# Shaping a minibinder for a Mucorales protein

The starting design is a 64-residue minibinder whose second and third helices rest against the target, a ribosomal protein/NADH dehydrogenase domain-containing protein from Mucorales. All structures and binding outcomes here come from computation, not measurement.

Target sequence: MSLRTLKSTKEILQQLKSGSGAAQLPSNISKIALTFALKGKNESASARHFLNENLPRIQYNNPQVEYEVNKVADANIKPTVTLHFRNGASKTLDIARVKSSTICDQIFAN

Starting binder: SRAEELERVRRAFREAARRHPDEGQIRLMEQFMAAAARAGPEEFRELMPFLRLGLRTPEKTKVQ

Predicted complex (target, then binder):
Amino acid sequence: MSLRTLKSTKEILQQLKSGSGAAQLPSNISKIALTFALKGKNESASARHFLNENLPRIQYNNPQVEYEVNKVADANIKPTVTLHFRNGASKTLDIARVKSSTICDQIFAN
Amino acid sequence: SRAEELERVRRAFREAARRHPDEGQIRLMEQFMAAAARAGPEEFRELMPFLRLGLRTPEKTKVQ
């Protein structure tokens, strides 16, 4: 009825269980760290979409993985996703202007 | 109780977000909390493990 109606519990659960990010991560990933500027405008838009849309789905479906969100005051930093692997290695993805669905695809390709 | 568990999760979120509040994350958490408060028993059971993990705000600002 209302244009700004809160999502029902059923809708929220459905969104957590399906869509981009609603899958099991590669088993070698132990931690995902997202970094972006607090006031980043153009460069950080993809990171904010990923944070709000995809990351909750990933977290719901992968509770064993550690998650970190680093919001940085310097508006000029480039947004990144860092994957930490169980063997101690890490990999950093530059996500500036990368669609959030593509960010998900890159994470799940490992 | 449900109310006590939800308040514990809400408190943990507010503590983690205190340094760098994010309106989008706050709105998202409030949405999940409202959903959990409205949930039937099965839906609540599905949401609580996720809410206990939460979305965390970093402790420090870094300049790179």
């Amino acid at each position: 009825m209302s244009l700004r109606t809160l999502k029902s519990t059923k809708e929220i659960l459905q969104q957590l269980k399906s869509g981009s990010g609603a899958a099991q991560l590669p088993s070698n990933i132990s931690k995902i760290a997202l970094t972006f500027a607090l006031k980043g405008k153009n460069e950080s838009a993809s990171a904010r979409h990923f944070l709000n849309e995809n990351l909750p789905r990933i977290q719901y479906n992968n509770p064993q993985v550690e998650y970190e969100v680093n919001k940085v005051a310097d508006a000029n930093i480039k947004p990144t996703v860092t994957l930490h692997f169980r063997n101690g290695a890490s990999k950093t993805l530059d996500i500036a202007r990368v669609k959030s669905s593509t960010i998900c695809d890159q994470i799940f390709a490992n | 109780s449900r109310a006590e568990e939800l308040e514990r999760v809400r408190r943990a979120f507010r503590e983690a977000a205190r340094r760098h509040p994010d309106e989008g994350q706050i709105r998202l958490m409030e949405q999940f909390m409202a959903a959990a408060a409205r949930a039937g028993p099965e839906e609540f059971r599905e949401l609580m493990p996720f809410l206990r993990l939460g979305l965390r705000t970093p402790e420090k600002t870094k300049v790179q």

Binder Phe32 lies against target Ile12, Leu16 and Pro56, and binder Phe50 against target Pro56, Gln59 and Tyr60. Among the polar contacts, binder Glu46 forms a salt bridge with target Lys17, and binder Gln25 hydrogen-bonds to target Lys71. Every substitution below is in the binder and is compared with the running best, initially this design.

## 1. E43F and V63R

Binder Glu43, in helix 3, rests on target Thr9 and Leu13, while binder Val63, in the terminal strand, has no lasting contact. Will the target be bound less tightly after E43F and V63R?

Result: Yes, far less tightly, by prediction. No reliable binding pose emerges. A rigid ring may fit poorly where glutamate lay, though the arginine could also be responsible.

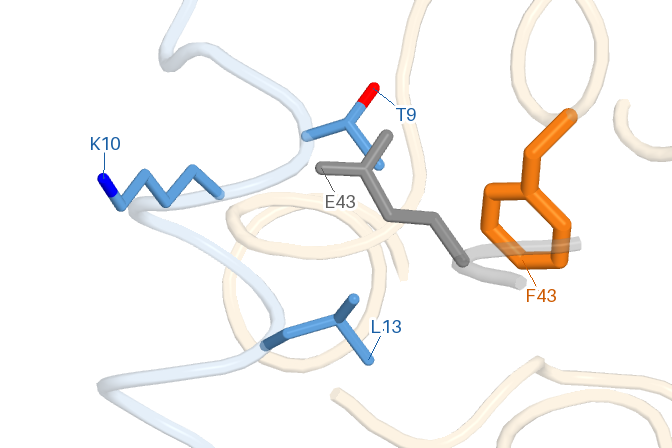
E43F overlaid on the earlier pose, with the old side chain gray, the new one orange, and target Thr9, Lys10 and Leu13 blue. In every panel, a dashed line is a polar contact in that particular model; the discussion ignores those that don't recur across predictions.

## 2. Q25N, E43Q and Q64S

Binder Gln25, in helix 2, touches target Leu51 as well as Lys71. Binder Glu43 meets target Thr9 and Leu13, and the terminal Gln64 grazes target Asp74. Do Q25N, E43Q and Q64S compromise recognition of the target?

Result: Yes, predicted recognition suffers, and the mutant's placement is uncertain. Asparagine may be too short to reach target Lys71, or the charge at binder position 43 may matter.

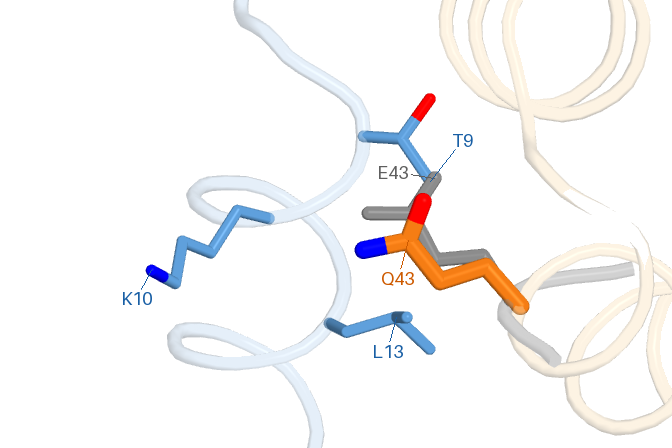
E43Q beside target Thr9, Lys10 and Leu13.

## 3. L53V and L55E

In binder helix 3, Leu53 leans on target Pro63, and Leu55 has no regular partner on the target. Are L53V and L55E a good or bad idea for binding?

Result: A good idea: predicted affinity rises, and this mutant becomes the running best. Val53 touches target Gln59, Pro63 and Tyr67. Binder Phe50 gains target Leu16, binder Arg56 hydrogen-bonds to the backbone of target Pro63, and binder Pro58 meets target Glu68. The smaller valine plausibly lets the helix settle closer, although its effect cannot be separated from that of Glu55.

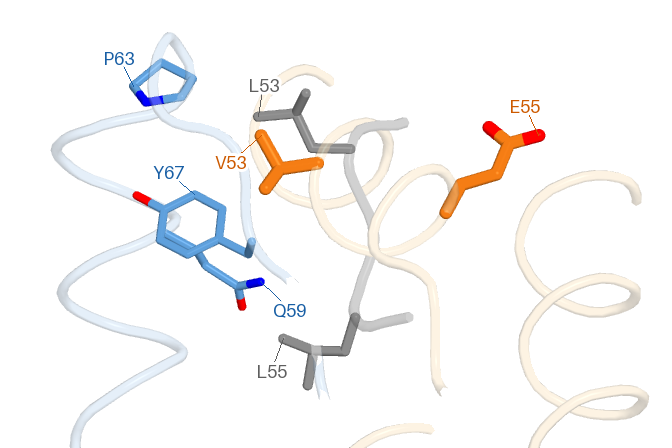
L53V and L55E, with target Gln59, Pro63 and Tyr67.

## 4. D22L and K60G

Asp22, in a binder loop, skims target Arg48, Asn52 and Lys71. Binder Lys60, ending helix 3, forms a salt bridge with target Glu68 and backbone hydrogen bonds with target Val69 and Lys71. What are D22L and K60G likely to do to binding?

Result: Likely diminish it greatly, as the prediction yields no dependable complex. Glycine removes the salt bridge and may loosen the paired backbone, while leucine removes a negative charge near basic target residues.

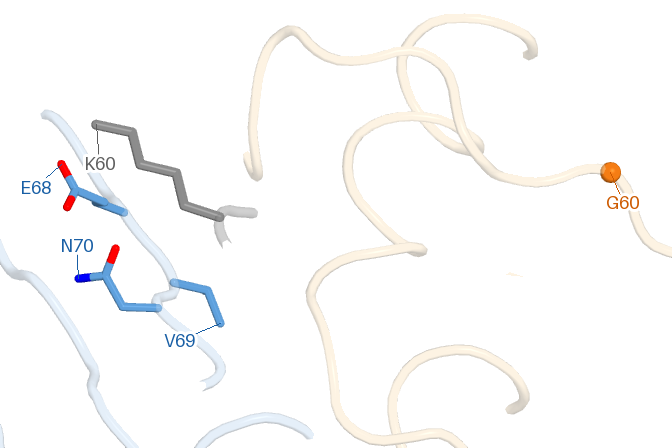
K60G overlaid on the earlier pose, near target Glu68, Val69 and Asn70.

## 5. L28I, A39K, E46P and R56Y

Binder Leu28, in helix 2, touches target Asn52, and loop residue Ala39 brushes target Thr9. In binder helix 3, Glu46 contacts target Leu13 and Lys17, and Arg56 bonds to the backbone of target Pro63. Is it true that L28I, A39K, E46P and R56Y would leave binding unaffected?

Result: No, computed binding drops steeply, with no trustworthy pose. Proline is a natural suspect because it disrupts helices and cannot keep the salt bridge to target Lys17, but it is not tested alone.

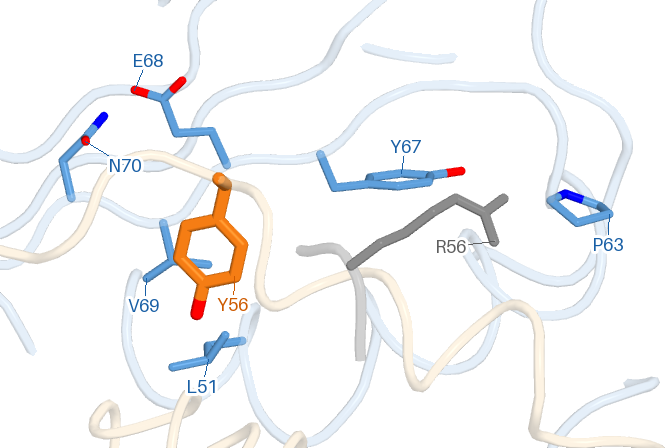
R56Y overlaid on the earlier pose, near target Pro63, Tyr67 and Glu68.

## 6. E43N, T57V and T61V

Binder Glu43 lies on target Thr9 and Leu13. Further along helix 3, Thr57 hydrogen-bonds to target Gln59 and touches target Tyr67 and Glu68, while binder loop residue Thr61 grazes target Leu38 and Lys71. Will the target be held less tightly after E43N, T57V and T61V?

Result: Yes, much less tightly in the model, which cannot place the mutant reliably. Valine mimics threonine's shape but lacks its hydroxyl, so losing the bond to target Gln59 may contribute, as may shortening binder residue 43.

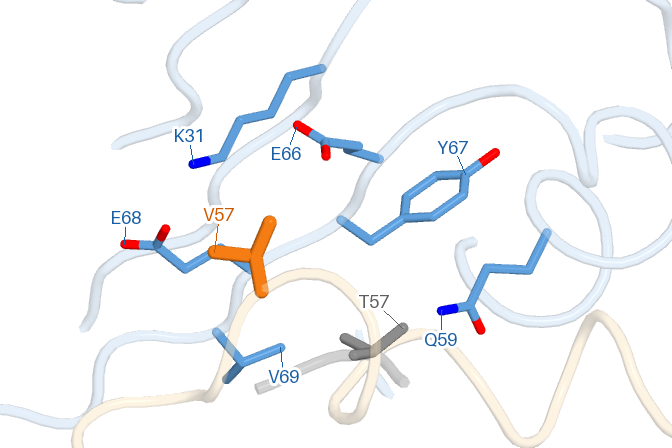
T57V overlaid on the earlier pose, near target Gln59, Tyr67 and Glu68.

## 7. E43N, F50L and E59F

Along binder helix 3, Glu43 meets target Thr9 and Leu13, and Phe50 covers target Leu16, Pro56, Gln59 and Tyr60. Binder Glu59 touches target Val69 and pairs with target Lys71. Do E43N, F50L and E59F compromise recognition?

Result: Yes, predicted recognition is severely compromised, and no clear pose remains. Giving up both the ring at position 50 and a salt bridge could explain this.

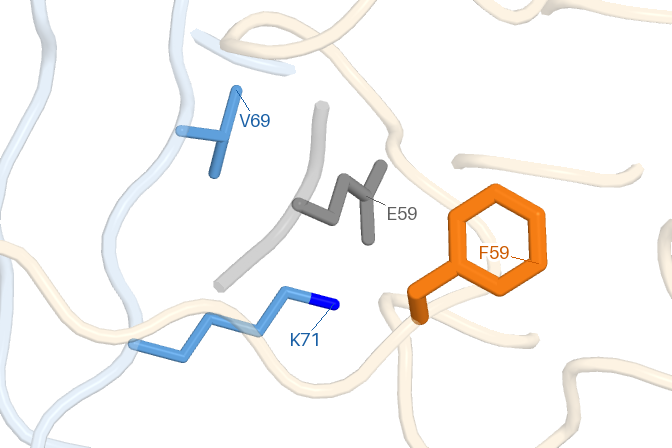
E59F overlaid on the earlier pose, beside target Val69 and Lys71.

## 8. F32H, E46S and R56V

Binder Phe32, in helix 2, sits against target Ile12, Leu16 and Pro56. Binder Glu46 pairs with target Lys17, and binder Arg56 bonds to target Pro63. Are F32H, E46S and R56V a good or bad idea?

Result: A bad idea: modelled binding falls sharply, leaving the arrangement unresolved. Polar histidine probably suits the hydrophobic patch poorly, and the other substitutions remove side chains that made polar links.

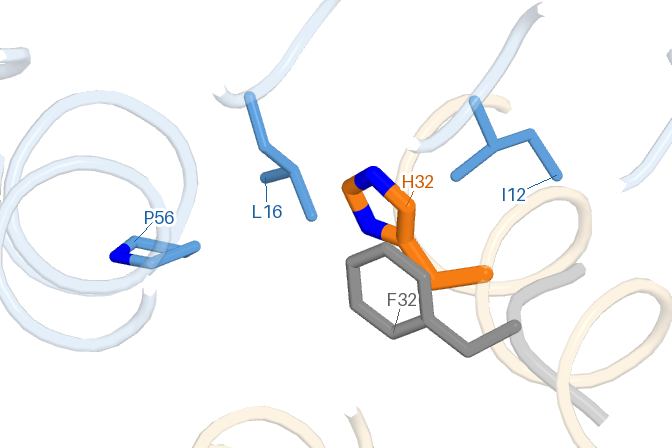
F32H with target Ile12, Leu16 and Pro56.

## 9. G24Y, A35Y and T57Y

In binder helix 2, Gly24 skims target Asn52 and Ala35 nestles against target Thr9 and Ile12. Binder Thr57 hydrogen-bonds to target Gln59. What are G24Y, A35Y and T57Y likely to do to binding?

Result: Likely diminish it, and the predicted pose shifts. Tyr24 hydrogen-bonds to the backbone of target Leu51 and Tyr35 keeps alanine's contacts, but Tyr57 only brushes target Gln59 and Tyr67. Binder Gln25 loses target Leu51 and Lys71. The added bulk seems to push the binder out of position.

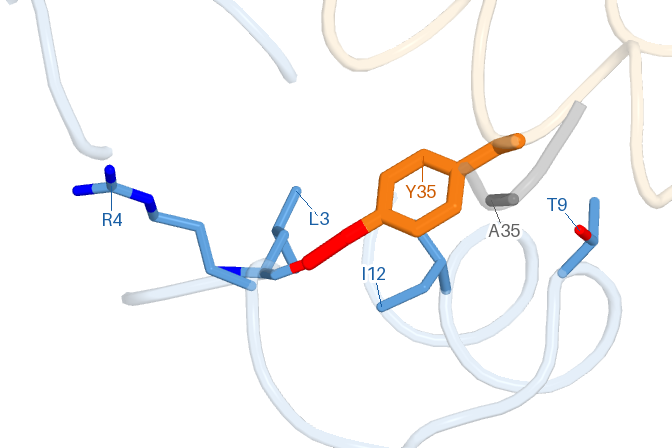
A35Y among target Leu3, Arg4, Thr9 and Ile12.

## 10. A35N, E46Y, F50M and T61Q

Binder Ala35 adjoins target Thr9 and Ile12, and binder Glu46 pairs with target Lys17. Binder Phe50 covers the patch around target Pro56, while binder Thr61 makes only glancing contact. Would A35N, E46Y, F50M and T61Q leave binding unaffected?

Result: No, a large drop is predicted, without a credible pose. Flexible methionine may be a poor stand-in for a flat ring, and tyrosine cannot supply glutamate's charge.

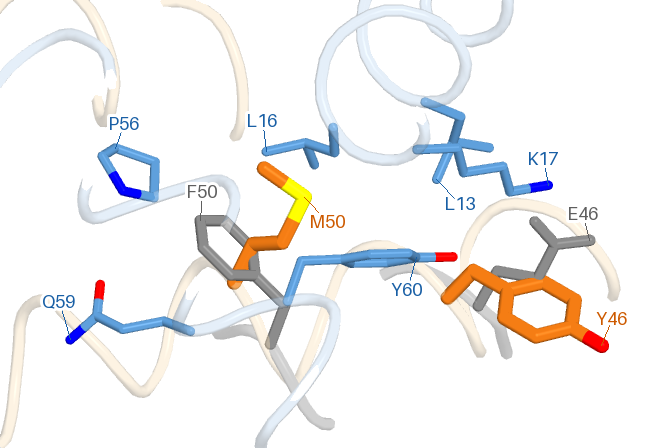
F50M and E46Y overlaid on the earlier pose, near target Leu16, Lys17, Pro56 and Tyr60.

## 11. E43G and F50L

Binder Glu43 rests on target Thr9 and Leu13, and binder Phe50 on target Leu16, Pro56, Gln59 and Tyr60. Will the target be bound less tightly after E43G and F50L?

Result: Yes, binding is expected to be far weaker, and no convincing complex forms. Both substitutions take away packing surface, and glycine may also destabilize helix 3.

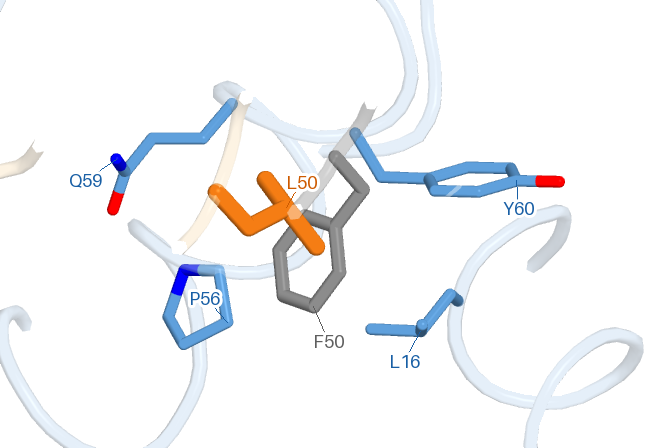
F50L with target Leu16, Pro56, Gln59 and Tyr60.

## 12. Q31L and L47H

Binder Gln31, in helix 2, lightly touches target Lys7 and Ile12. Binder Leu47, in helix 3, presses against target Leu13. Do Q31L and L47H compromise recognition?

Result: Yes, computed recognition is much poorer, with no dependable pose. Putting a polar ring into a leucine-to-leucine contact is a plausible cause, although Q31L may share the blame.

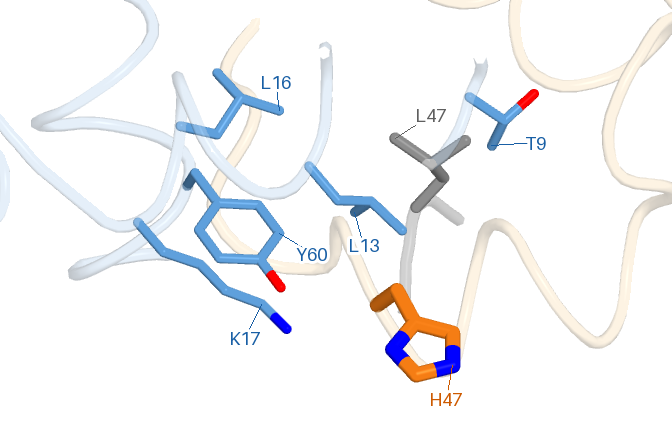
L47H overlaid on the earlier pose, near target Leu13, Leu16 and Tyr60.

## 13. Q25I, F50R, E59I and K62R

Binder Gln25 and Glu59 both make polar links to target Lys71, and binder Phe50 covers target Leu16 and Pro56. In the binder's strand, Lys62 shares backbone hydrogen bonds with target Lys71 and Ala73. Are Q25I, F50R, E59I and K62R a good or bad idea?

Result: A bad idea: predicted binding plunges, and the placement is unreliable. Arginine at position 50 would bring charge into a largely nonpolar patch, and neither isoleucine can keep the polar links.

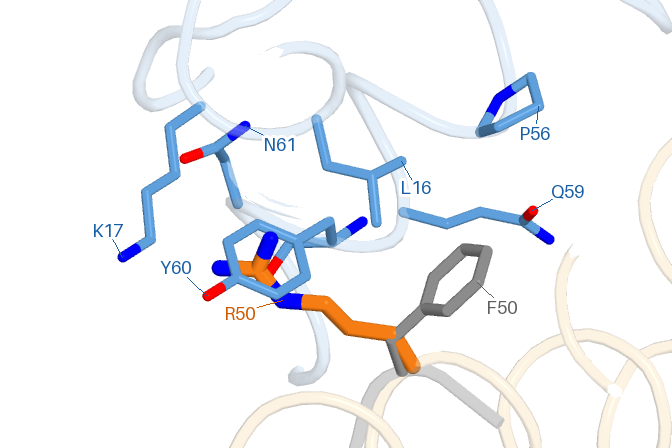
F50R overlaid on the earlier pose, near target Leu16, Pro56, Gln59 and Tyr60.

## 14. H20V, F32W, A37G and G54A

Binder loop residue His20 touches target Leu38, and binder Phe32 meets target Ile12, Leu16 and Pro56. Ala37 and Gly54, in the binder's helices, have no lasting target contact. What are H20V, F32W, A37G and G54A likely to do to binding?

Result: Likely enhance it, by prediction, and all four join the running best. Val20 touches target Leu38 and Lys71, Trp32 rests on target Pro56, Ala54 grazes target Gln59, and Gly37 stays clear. Binder Asp22 gains a salt bridge to target Lys71, while binder Gln25 moves its hydrogen bond to target Asn52. This rearrangement may outweigh losses such as binder Arg56's bond to target Pro63, but no single substitution can be credited.

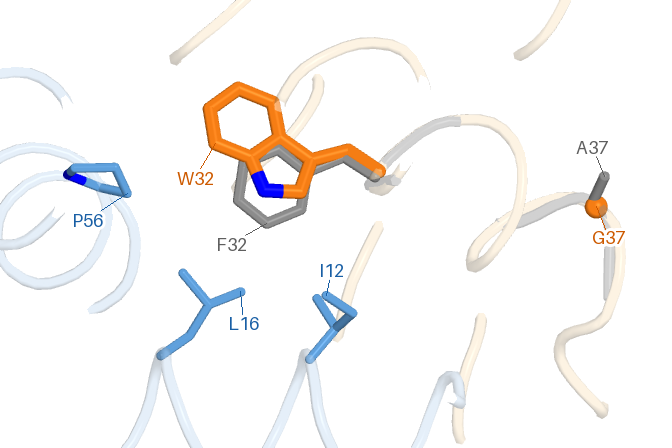
F32W and A37G, with target Ile12, Leu16 and Pro56.

## 15. V20A, E59W, T61E and K62W

Binder Val20 touches target Leu38 and Lys71. That lysine also pairs with binder Glu59 and brushes binder Thr61. Binder Lys62 lies on target Val72 and bonds to the neighboring backbone. Is it true that V20A, E59W, T61E and K62W would leave binding unaffected?

Result: No, modelled binding drops. Trp59 reaches target Leu51, Val69 and Lys71, Trp62 adds target Asn70, and Glu61 takes over target Leu38 from binder residue 20. Losing Glu59's salt bridge may matter, but with so much contact gained, the interface offers no clear explanation.

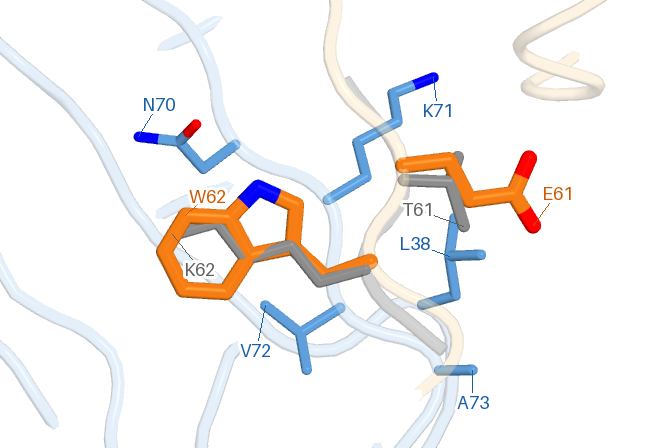
K62W and T61E, with target Leu38, Asn70, Lys71 and Val72.

## 16. G24E, E55L and P58Y

Binder Gly24 and Glu55 have no regular target partners. Pro58, in binder helix 3, touches target Glu68 and shares a backbone hydrogen bond with target Val69. Will the target be bound less tightly after G24E, E55L and P58Y?

Result: No, far more tightly in the prediction, making this mutant the running best. Glu24 only skims target Asn52, and neither Tyr58 nor the restored Leu55 holds a target contact. Binder Gln31 gains target Ile12, and binder Thr61 and Lys62 engage target Val69, while binder Val20 loses its contacts and Glu59 its salt bridge. The benefit looks indirect: removing proline may let the binder's tail realign along the target's strand.

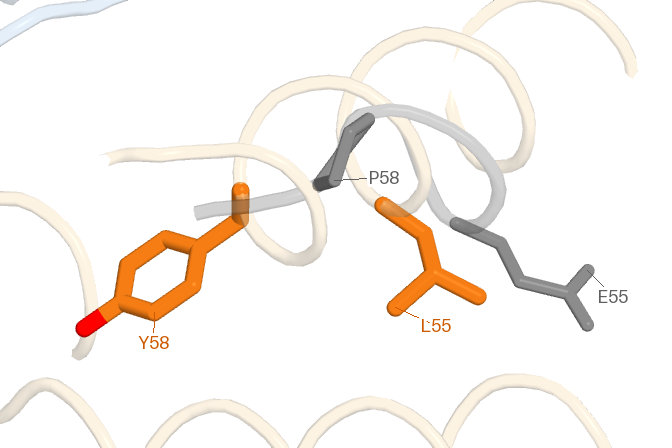
P58Y and E55L, with the old binder overlaid on the new pose and no target residue near enough to draw.

## 17. A35M and F50L

Binder Ala35 touches target Thr9 and Ile12, with a backbone hydrogen bond to the threonine. Binder Phe50 covers target Leu16, Pro56, Gln59 and Tyr60. Do A35M and F50L compromise recognition?

Result: Yes, predicted recognition declines, so neither is kept. Met35 retains the packing but not the hydrogen bond, and Leu50 no longer reaches target Pro56. Binder Gln25 loses its contacts, and target Arg48 switches from binder Asp22 to Glu24. A larger residue at one site and a smaller one at the other may unsettle the fit.

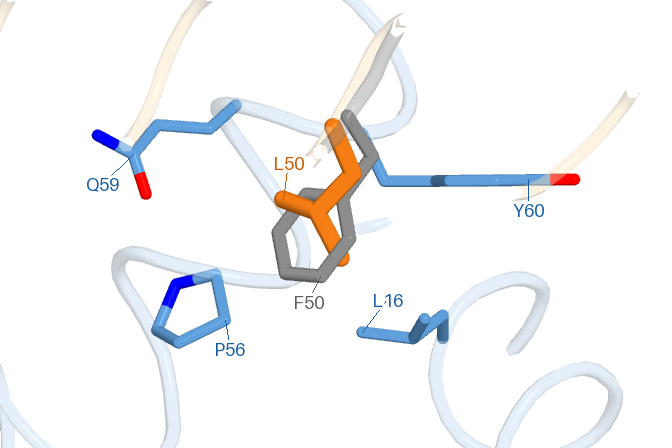
F50L beside target Leu16, Pro56, Gln59 and Tyr60.

## What this target wants from a binder

Mutant 16 is the best design overall, with far better predicted binding than the start. It carries H20V, G24E, F32W, A37G, L53V, G54A and P58Y.

Final binder: SRAEELERVRRAFREAARRVPDEEQIRLMEQWMAAAGRAGPEEFRELMPFLRVALRTYEKTKVQ

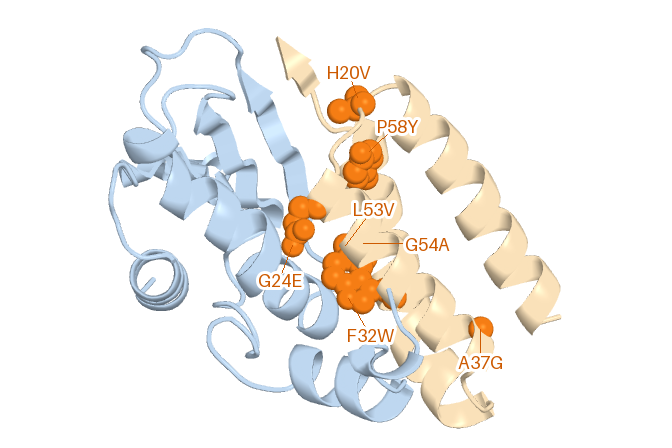
The final complex, with the target pale blue, the binder pale orange, and side chains that differ from the start as orange spheres.

Every mutant combines substitutions, so preferences at single positions are inferences. The predictions favor a hydrophobic center over target Ile12, Leu13, Leu16 and Pro56, supplied by binder Trp32 or Phe32, Leu47 and Phe50. Beside it they favor compact binder residues: Ala35 against target Thr9, and Val53 against target Pro63.

Around that center, they favor keeping binder Glu43 on target Thr9 and Leu13, and matching the target's charges: binder Asp22 with target Arg48 and Lys71, binder Glu46 with target Lys17, and binder Lys60 with target Glu66. Binder Gln25 and Thr57 provide hydrogen bonds to target Asn52 and Gln59. The favored tail has no proline at position 58 and pairs the backbone of binder Lys62 and Gln64 with target Val69, Lys71 and Ala73.

The predictions argue against polar or charged side chains at binder positions 32, 47 and 50, losing the ring at 50, adding bulk at 35 or 57, and placing proline or glycine where helix 3 relies on a charged side chain to meet the target.